# Nanobody mutations at the surface of Peptidase M15

The target was a bacterial Peptidase M15: MTTEQWMTIKHFTYREFVSPDTGEENMDYRMVHFLDIMRQILGFPIVITSGYRTPEYNAKIGGVADSAHLRGLAVDIKCVSSFTRWKIVNFVMNWYNGVEVRRAGIGDTFLHIDIDSSLPNPVMWTY

The starting nanobody, numbered sequentially along its chain: QVQLQESGGGLVQPGGSLRLSCAASGTDLELYNMGWYRQAPGKERELVASIINGDNTDYAESVEGRFTISRDNVKNTLYLQMNSLKPEDTAMYYCRDSTRRSWGQGTQVTVSS

Predicted structure:
């Protein structure tokens, strides 16, 4: 994302989305803008645990070879409580103004969401 | 794929300590989304402790302040330090790599009254 695009984002900074190995950030604006809207509407902090990944870092952590994280189209969100999970999943599944999230993975401690139309969609899976 | 092997379980008295280890097979790995789970007879498997992105830890309320999860990415090993053990902690303990969707076979912890 450009500096001008980041200036429009109220609740997140680029540092939350970098690949930890290089510090590179290659997020798609639509994904970050969706998160900013969601954070505003839900009214509680959204903790990003993974954003953009380099291919090398993605392999090192066990990500799939064609991961949406490689294209900056995905995030992992810290998600432990049942209430928080329900609130986020409900928002994600019902939001259709502009960006539509069509892919979600549900873990015990995190939620993956992505907008990658090149991958099978709509889908939801568990970890 | 990664193979996970737990060790360090055993029989211990109430108030005792154990350190569980989970060795991951492979080279140039980062243990990223890891967890310790336990299952007592007749109960559902439950999350005990988790580590996300190396720095984010969470604990079940029942073990908070007594258990500590940690990792060593050089040794490809996840740890669970268990202190002040109680009979209620008796269970089979499992290591989980959530990103790679892998389970260990488990190690038994028995806390005798």
């Amino acid at each position: 994302m450009t500096t001008e695009q980041w200036m429009t984002i109220k609740h997140f900074t680029y540092r939350e989305f970098v690949s930890p190995d290089t510090g590179e950030e290659n997020m798609d604006y639509r994904m970050v803008h969706f998160l900013d809207i969601m954070r505003q509407i839900l009214g509680f902090p959204i903790v990003i645990t993974s954003g953009y990944r380099t291919p090398e870092y993605n392999a090192k952590i066990g990500g799939v070879a064609d991961s949406a994280h490689l294209r900056g189209l995905a995030v992992d969100i810290k998600c432990v409580s049942s209430f928080t999970r329900w609130k986020i999943v409900n928002f994600v599944m019902n939001w259709y103004n502009g960006v539509e999230v069509r892919r979600a993975g549900i873990g015990d401690t995190f939620l993956h969401i992505d907008i990658d139309s090149s991958l099978p969609n709509p889908v939801m899976w568990t970890y | 794929q990664v193979q996970l092997q737990e060790s360090g379980g055993g029989l211990v008295q109430p108030g005792g300590s154990l350190r569980l280890s989970c060795a991951a097979s492979g080279t140039d790995l980062e243990l990223y989304n890891m967890g310790w789970y336990r299952q007592a007879p007749g109960k559902e498997r439950e999350l005990v402790a988790s580590i996300i992105n190396g720095d984010n830890t969470d604990y079940a309320e029942s073990v908070e302040g007594r258990f500590t999860i940690s990792r060593d990415n050089v040794k490809n090993t996840l740890y669970l330090q268990m202190n002040s053990l109680k009979p209620e902690d008796t269970a089979m303990y499992y290591c989980r790599d959530s990103t790679r969707r892998s389970w260990g076979q488990g190690t038994q912890v028995t806390v005798s009254s």

Every structure and effect described here was computed, and no binding was measured.

## CDR contacts with target Lys60, Lys78 and the C-terminus

The first design combined L29V, I52L and D58S. In the nanobody, Leu29 grazed target Lys60, Ile52 lay against target Thr49 and Thr109, and Asp58 formed a salt bridge with target Lys78 while touching Val80. Predicted affinity fell, and the complex could not be modelled reliably. Serine cannot form a salt bridge, which may have contributed, but no mutation was isolated.

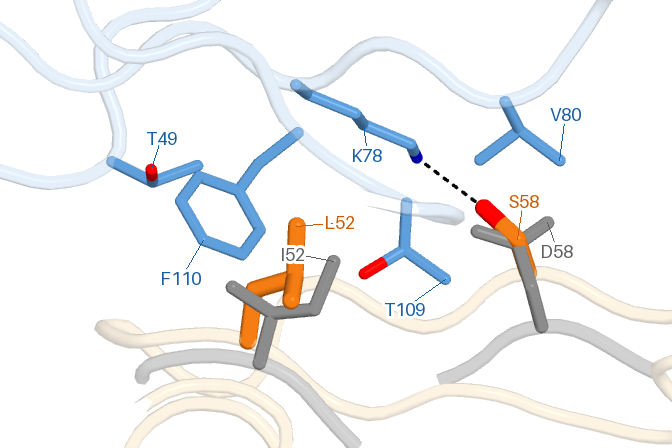
I52L and D58S near target Thr49, Lys78, Val80 and Thr109, with old side chains in gray, new ones in orange and target residues in blue. The close-ups each come from a single predicted structure, whose polar contacts are dashed; the description keeps to bonds found in a majority of the models.

R100A shortened a CDR3 arginine that hydrogen-bonded to the backbone of target Lys60 and rested on Ile61 and Gly62. Predicted affinity fell sharply, leaving no dependable binding pose. A methyl group offers neither arginine's reach nor its hydrogen-bond donors, so an anchor had probably been lost.

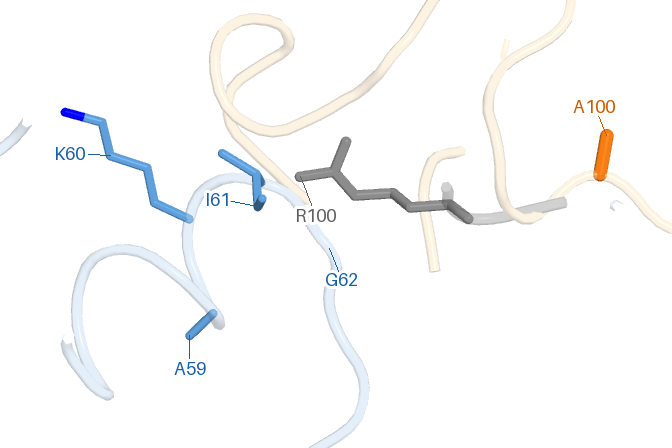
R100A, overlaid on the earlier pose, beside target Lys60, Ile61 and Gly62.

N56Q, D58Y and R100Y came next. Asn56 brushed target Thr49 and Lys78, Asp58 paired with that lysine, and Arg100 held the target's Lys60 backbone. The result was a large fall in predicted affinity and an uncertain pose. Two charged contact residues had become bulky, neutral rings, and either could have been costly.

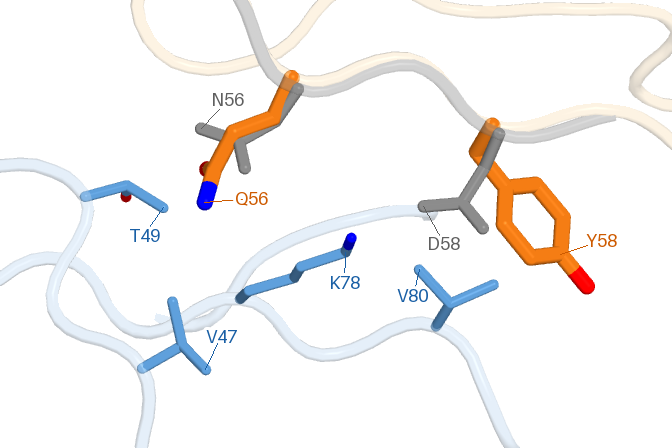
D58Y and N56Q, overlaid on the earlier pose, near target Val47, Thr49, Lys78 and Val80.

Another design joined E30M, N56K and S98L. Glu30 lay against target Lys60, with a hydrogen bond between their backbones, while Asn56 lightly touched target Thr49 and Lys78, and Ser98 skimmed target Phe110 and Tyr127. Predicted affinity fell steeply, with no trustworthy placement of the nanobody. Removing an acid near one target lysine and adding a base near another may have been unfavorable.

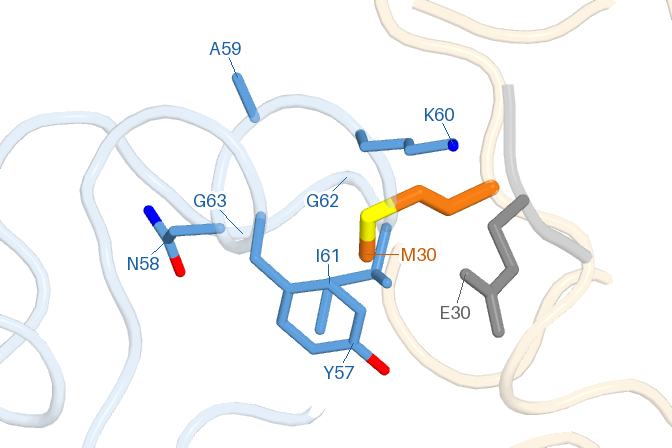
E30M, overlaid on the earlier pose, beside target Tyr57, Lys60 and Ile61.

R101V replaced an arginine in only faint contact with the target's C-terminal Trp125, Thr126 and Tyr127. Predicted affinity dropped a long way, and the pose became unclear. Such light contacts did not explain the loss, and the starting nanobody remained the running best.

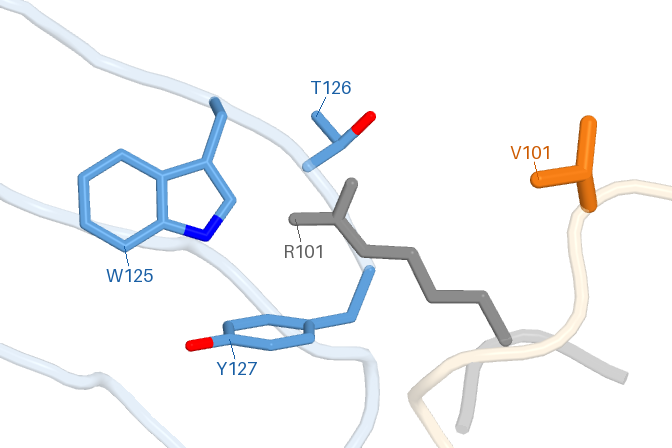
R101V, overlaid on the earlier pose, near target Trp125, Thr126 and Tyr127.

## Around target Thr49 and Gly62

N53G removed a CDR2 side chain that hydrogen-bonded to the backbone of target Thr49. Predicted affinity rose substantially, making this the running best. Gly53 hardly touched Thr49, but nanobody Leu47 now met target Thr109, and nanobody Thr57 gained a backbone hydrogen bond to target Lys78. Glycine takes little room and allows unusual backbone angles, so it may have let the loop settle more comfortably.

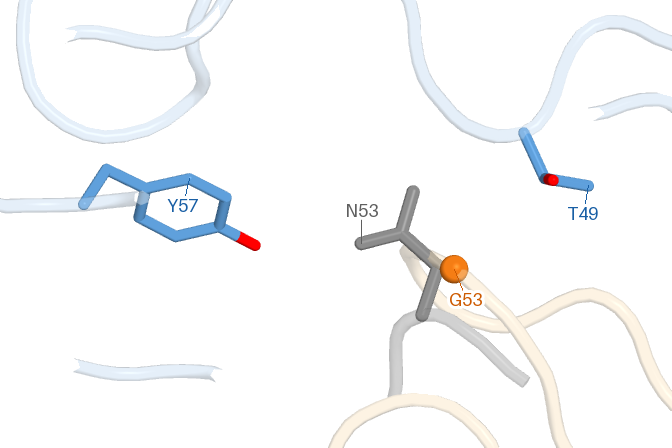
N53G beside target Thr49 and Tyr57.

On that background, G53A added a methyl group where glycine just reached target Thr49. A large fall in predicted affinity followed. Alanine made the same marginal contact, so the contacts gave no explanation. With both asparagine and alanine faring much worse than glycine, the position probably favored a backbone shape or close fit that side chains hinder.

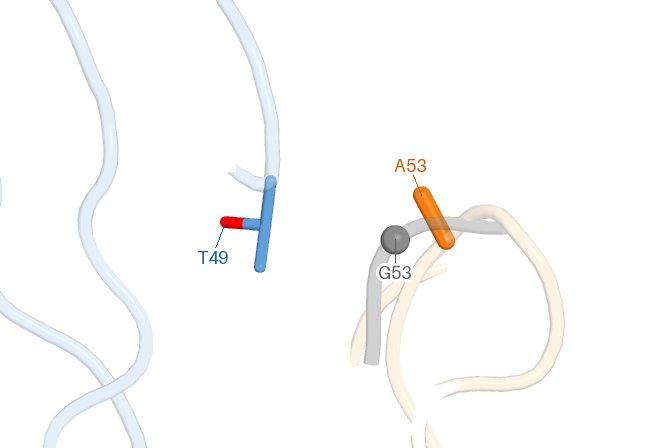
G53A beside target Thr49.

Y32T, N33S and D58S were applied together. Tyr32 hydrogen-bonded to the target's Thr49 backbone and leaned on its Tyr57 and Ile61, Asn33 touched target Phe110, and Asp58 now lay against target Val80. Predicted affinity fell markedly, and no convincing pose emerged. All three side chains had shrunk, plausibly leaving gaps in the interface.

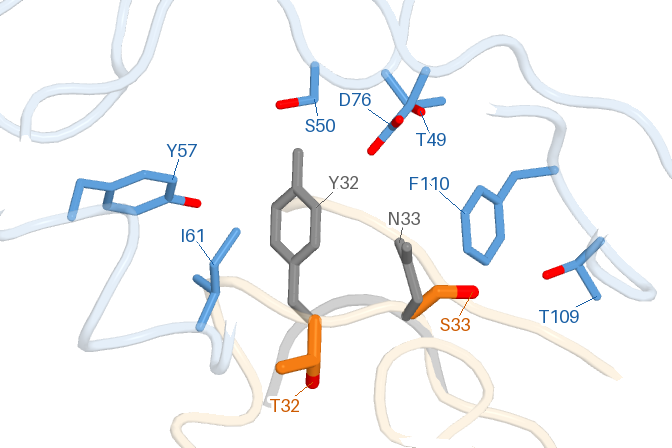
Y32T and N33S, overlaid on the earlier pose, near target Thr49, Tyr57, Ile61 and Phe110.

T99Y put an aromatic ring in place of a small CDR3 residue resting on target Gly62. Predicted affinity fell heavily. The pose was too uncertain to read contacts from, though the ring may have been hard to accommodate in this sequence background.

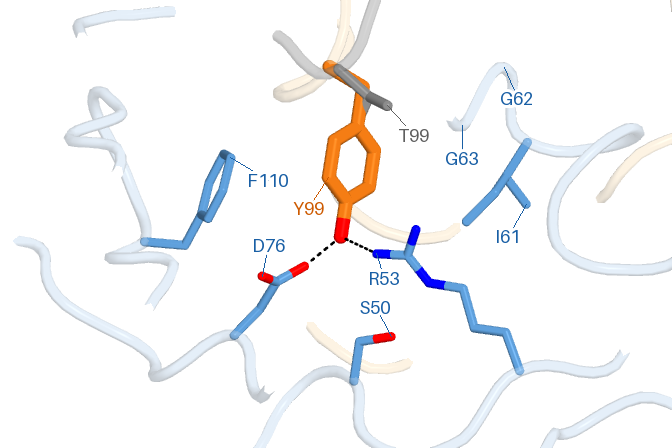
T99Y among target Arg53, Ile61, Gly62, Asp76 and Phe110.

N56F changed an asparagine that lightly touched target Val47, Thr49 and Lys78. Predicted affinity fell. The ring settled against Val47 and Thr49, and nanobody Asp58 regained its salt bridge to Lys78. However, nanobody Thr57 lost its backbone hydrogen bond to that lysine, and nanobody Arg101 lost a bond it had been making to the target's Thr126 backbone. These losses may have outweighed the added packing.

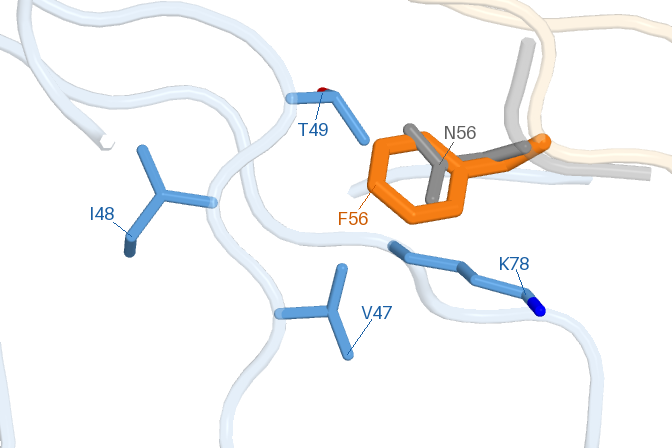
N56F beside target Val47, Thr49 and Lys78.

## Target Lys60 and its neighbors

D28E lengthened a CDR1 acid that lay against target Lys60. This design saw predicted affinity decline. Glu28 kept the charge but scarcely reached the lysine, suggesting that the shorter aspartate fitted the spacing better.

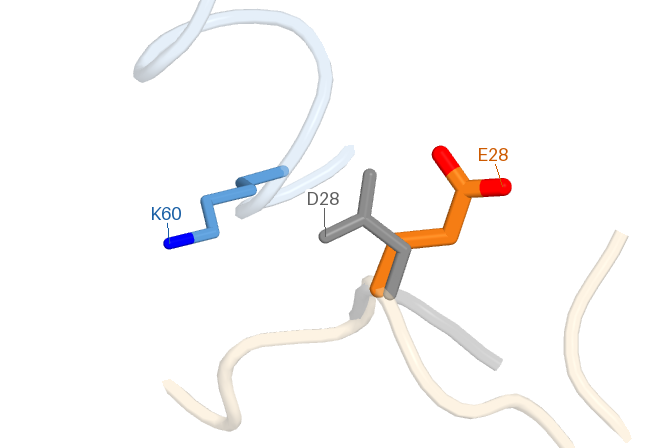
D28E beside target Lys60.

R100M exchanged the arginine that bonded to the target's Lys60 backbone and covered Ile61 and Gly62. Predicted affinity fell far below that of the running best, with no reliable pose. Methionine is long and flexible but lacks the charged, hydrogen-bonding tip. Taken with R100A, this suggested that length alone could not substitute for arginine.

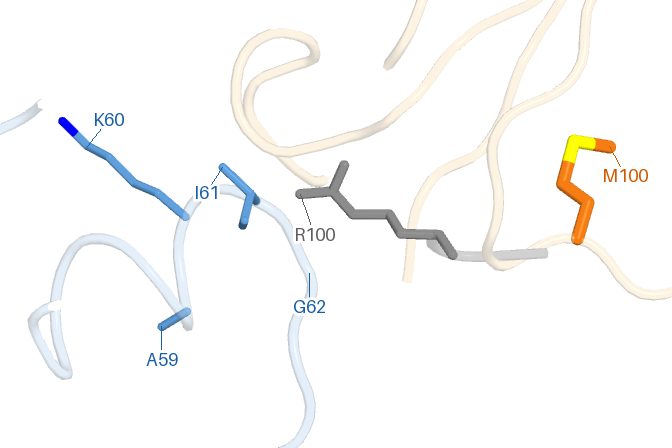
R100M, overlaid on the earlier pose, beside target Lys60, Ile61 and Gly62.

The next design carried Y32H, N33S and G53F. Tyr32 linked the target's Thr49 backbone to its Tyr57 and Ile61, Asn33 met target Phe110, and Gly53 grazed target Thr49. Predicted affinity fell steeply, and the nanobody's position was left in doubt. Since even alanine had been costly at position 53, phenylalanine was a suspect, although the CDR1 mutations could also have mattered.

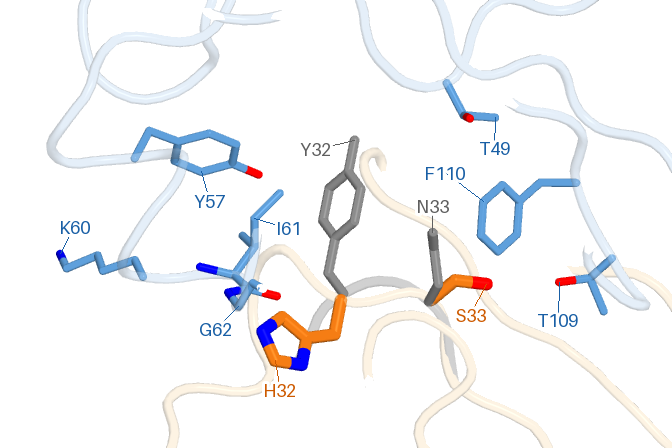
Y32H and N33S, overlaid on the earlier pose, near target Thr49, Tyr57, Ile61 and Phe110.

E30L, N56F and T99Y changed all three CDRs at once. Glu30 hydrogen-bonded to target Tyr57, touched Ile61 and shared a backbone hydrogen bond with Lys60. Asn56 brushed target Val47, Thr49 and Lys78, and Thr99 rested on target Gly62. Predicted affinity rose, and all three mutations joined N53G in the running best.

Leu30 kept the backbone bond and nestled against target Tyr57, Lys60 and Ile61, while Phe56 covered target Val47, Thr49 and Lys78. Tyr99 hydrogen-bonded to target Arg53 and Asp76 and packed among Arg53, Ile61, Gly62, Phe110 and Tyr127, a mixed surface suited to a ring with a polar tip. Nanobody Ser98 gained contact with target Phe110, whereas nanobody Leu47 and Ser50 lost their packing on target Thr109, and nanobody Thr57 lost its bond to target Lys78.

N56F and T99Y had each lowered predicted affinity alone, so their effects apparently depended on context. E30L was never tested alone, and no single mutation could be credited.

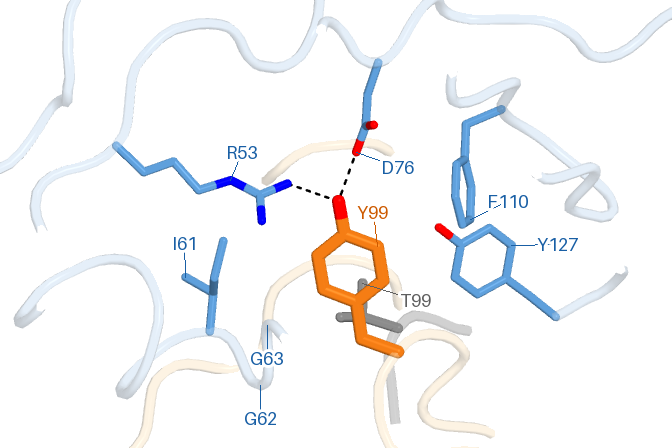
T99Y among target Arg53, Ile61, Gly62, Asp76, Phe110 and Tyr127.

## CDR2 and CDR3 at target Thr109, Phe110 and Ile48

I52V trimmed one carbon from an isoleucine lying against target Lys78 and Thr109. Predicted affinity fell. Val52 touched Thr49 and Thr109 but no longer packed against Lys78, so the smaller side chain probably filled the space less well.

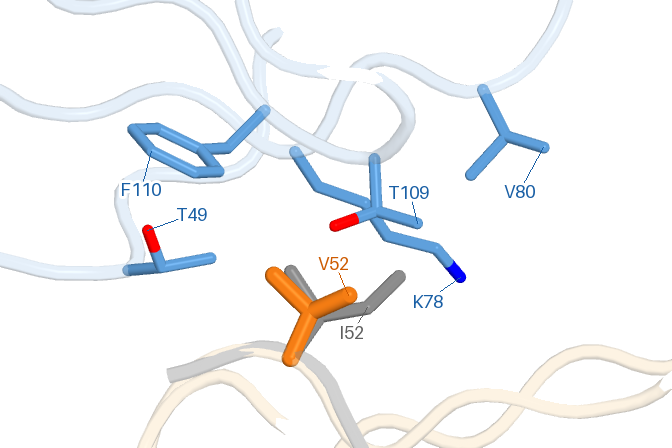
I52V near target Thr49, Lys78 and Thr109.

S98N, R100S and R101K altered CDR3. Ser98 touched target Phe110, Arg100 bonded to the target's Lys60 backbone and lay on Gly62, and Arg101 bonded to the target's Thr126 backbone. There was a large drop in predicted affinity, and the pose was unresolved. Losing the arginines fitted the earlier single-mutation results, though each mutation's share was unknown.

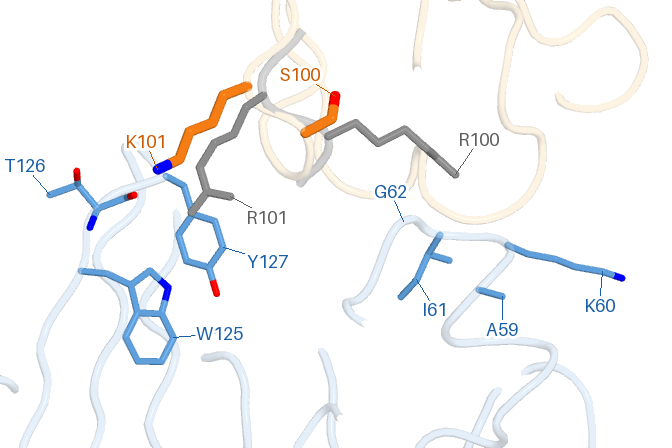
R100S and R101K, overlaid on the earlier pose, near target Lys60, Gly62, Thr126 and Tyr127.

D55R reversed the charge of a CDR2 residue with no consistent target contact. Predicted affinity rose, and the mutation was carried into the running best. Arg55 formed a hydrogen bond to the backbone of target Ile48. Arginine probably helped by reaching a carbonyl that aspartate, a short hydrogen-bond acceptor, could not use.

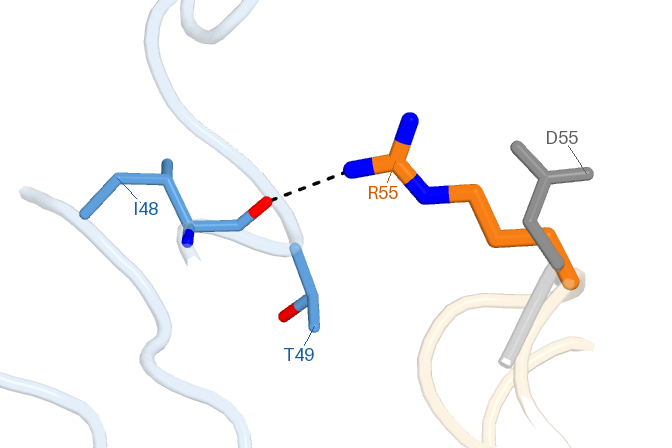
D55R beside target Ile48 and Thr49.

S50L, I52Q and R100F were then combined. Nanobody Ser50 skimmed target Thr109, Ile52 sat against target Lys78 and Thr109, and Arg100 still engaged target Lys60 and Gly62. Predicted affinity fell sharply, without a credible pose. Replacing Arg100 may have been enough, but added bulk at position 50 and polarity at 52 could have contributed.

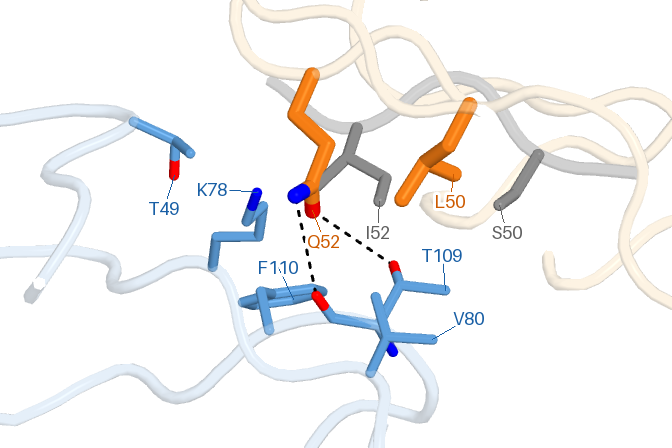
I52Q and S50L near target Thr49, Lys78, Thr109 and Phe110.

I52R placed a long, charged side chain where isoleucine contacted target Lys78 and Thr109. Predicted affinity fell by a wide margin. Arg52 hydrogen-bonded to both the backbone and side chain of Thr109 and packed against it and Phe110. Nanobody Tyr37 gained packing on target Asp108, and nanobody Asp58 paired with target Lys78. Yet Arg55 lost its bond to target Ile48, Phe56 its contact with target Lys78, and Ser98 its contact with target Phe110. Accommodating the arginine seemingly cost more than the new bonds returned.

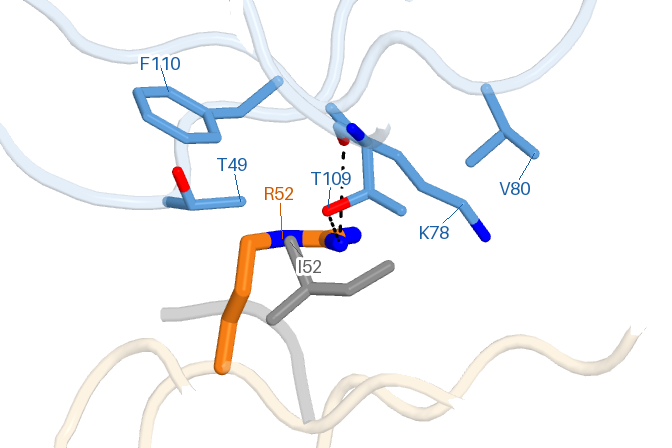
I52R near target Thr49, Lys78, Thr109 and Phe110.

## The interface as a whole

The overall best design carried E30L, N53G, D55R, N56F and T99Y. Its predicted affinity was far above the starting nanobody's, and its interface was modelled with confidence.

Its sequence was: QVQLQESGGGLVQPGGSLRLSCAASGTDLLLYNMGWYRQAPGKERELVASIIGGRFTDYAESVEGRFTISRDNVKNTLYLQMNSLKPEDTAMYYCRDSYRRSWGQGTQVTVSS

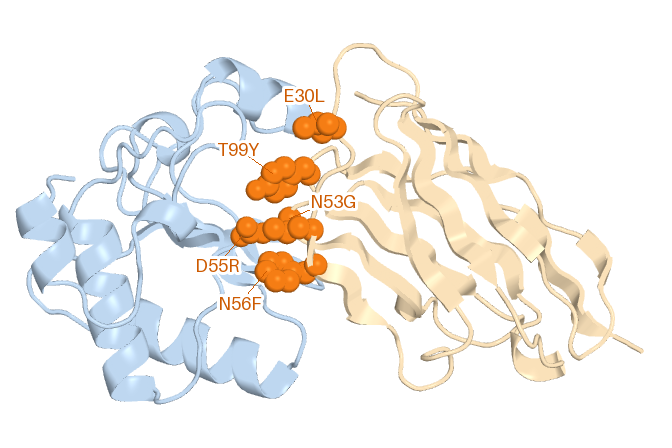
The final complex, with the target in pale blue, the nanobody in pale orange and side chains that differ from the start as orange spheres.

The predictions favored hydrogen-bond donors that could reach the target's backbone: nanobody Arg100 to Lys60, Arg101 to Thr126, Arg55 to Ile48 and Tyr32 to Thr49. They also favored a short acid at nanobody position 28, which formed a salt bridge with target Lys60 in the final model. Nanobody Tyr37 bonded to target Asp108, Asn33 and Ser98 touched target Phe110, and Asp58 met target Val80, although none of these was tested alone.

For packing, the predictions favored isoleucine at nanobody position 52, against target Lys78 and Thr109, with glycine beside it at 53. Nanobody Leu30, Phe56 and Tyr99 were favored as a set, providing an aliphatic side chain by target Ile61, a ring over target Val47 and Thr49, and a hydrogen-bonding ring at target Arg53 and Asp76.

The predictions argued against replacing Arg100 or Arg101, lengthening Asp28, adding a side chain at 53, putting valine or arginine at 52, and introducing either Phe56 or Tyr99 on its own.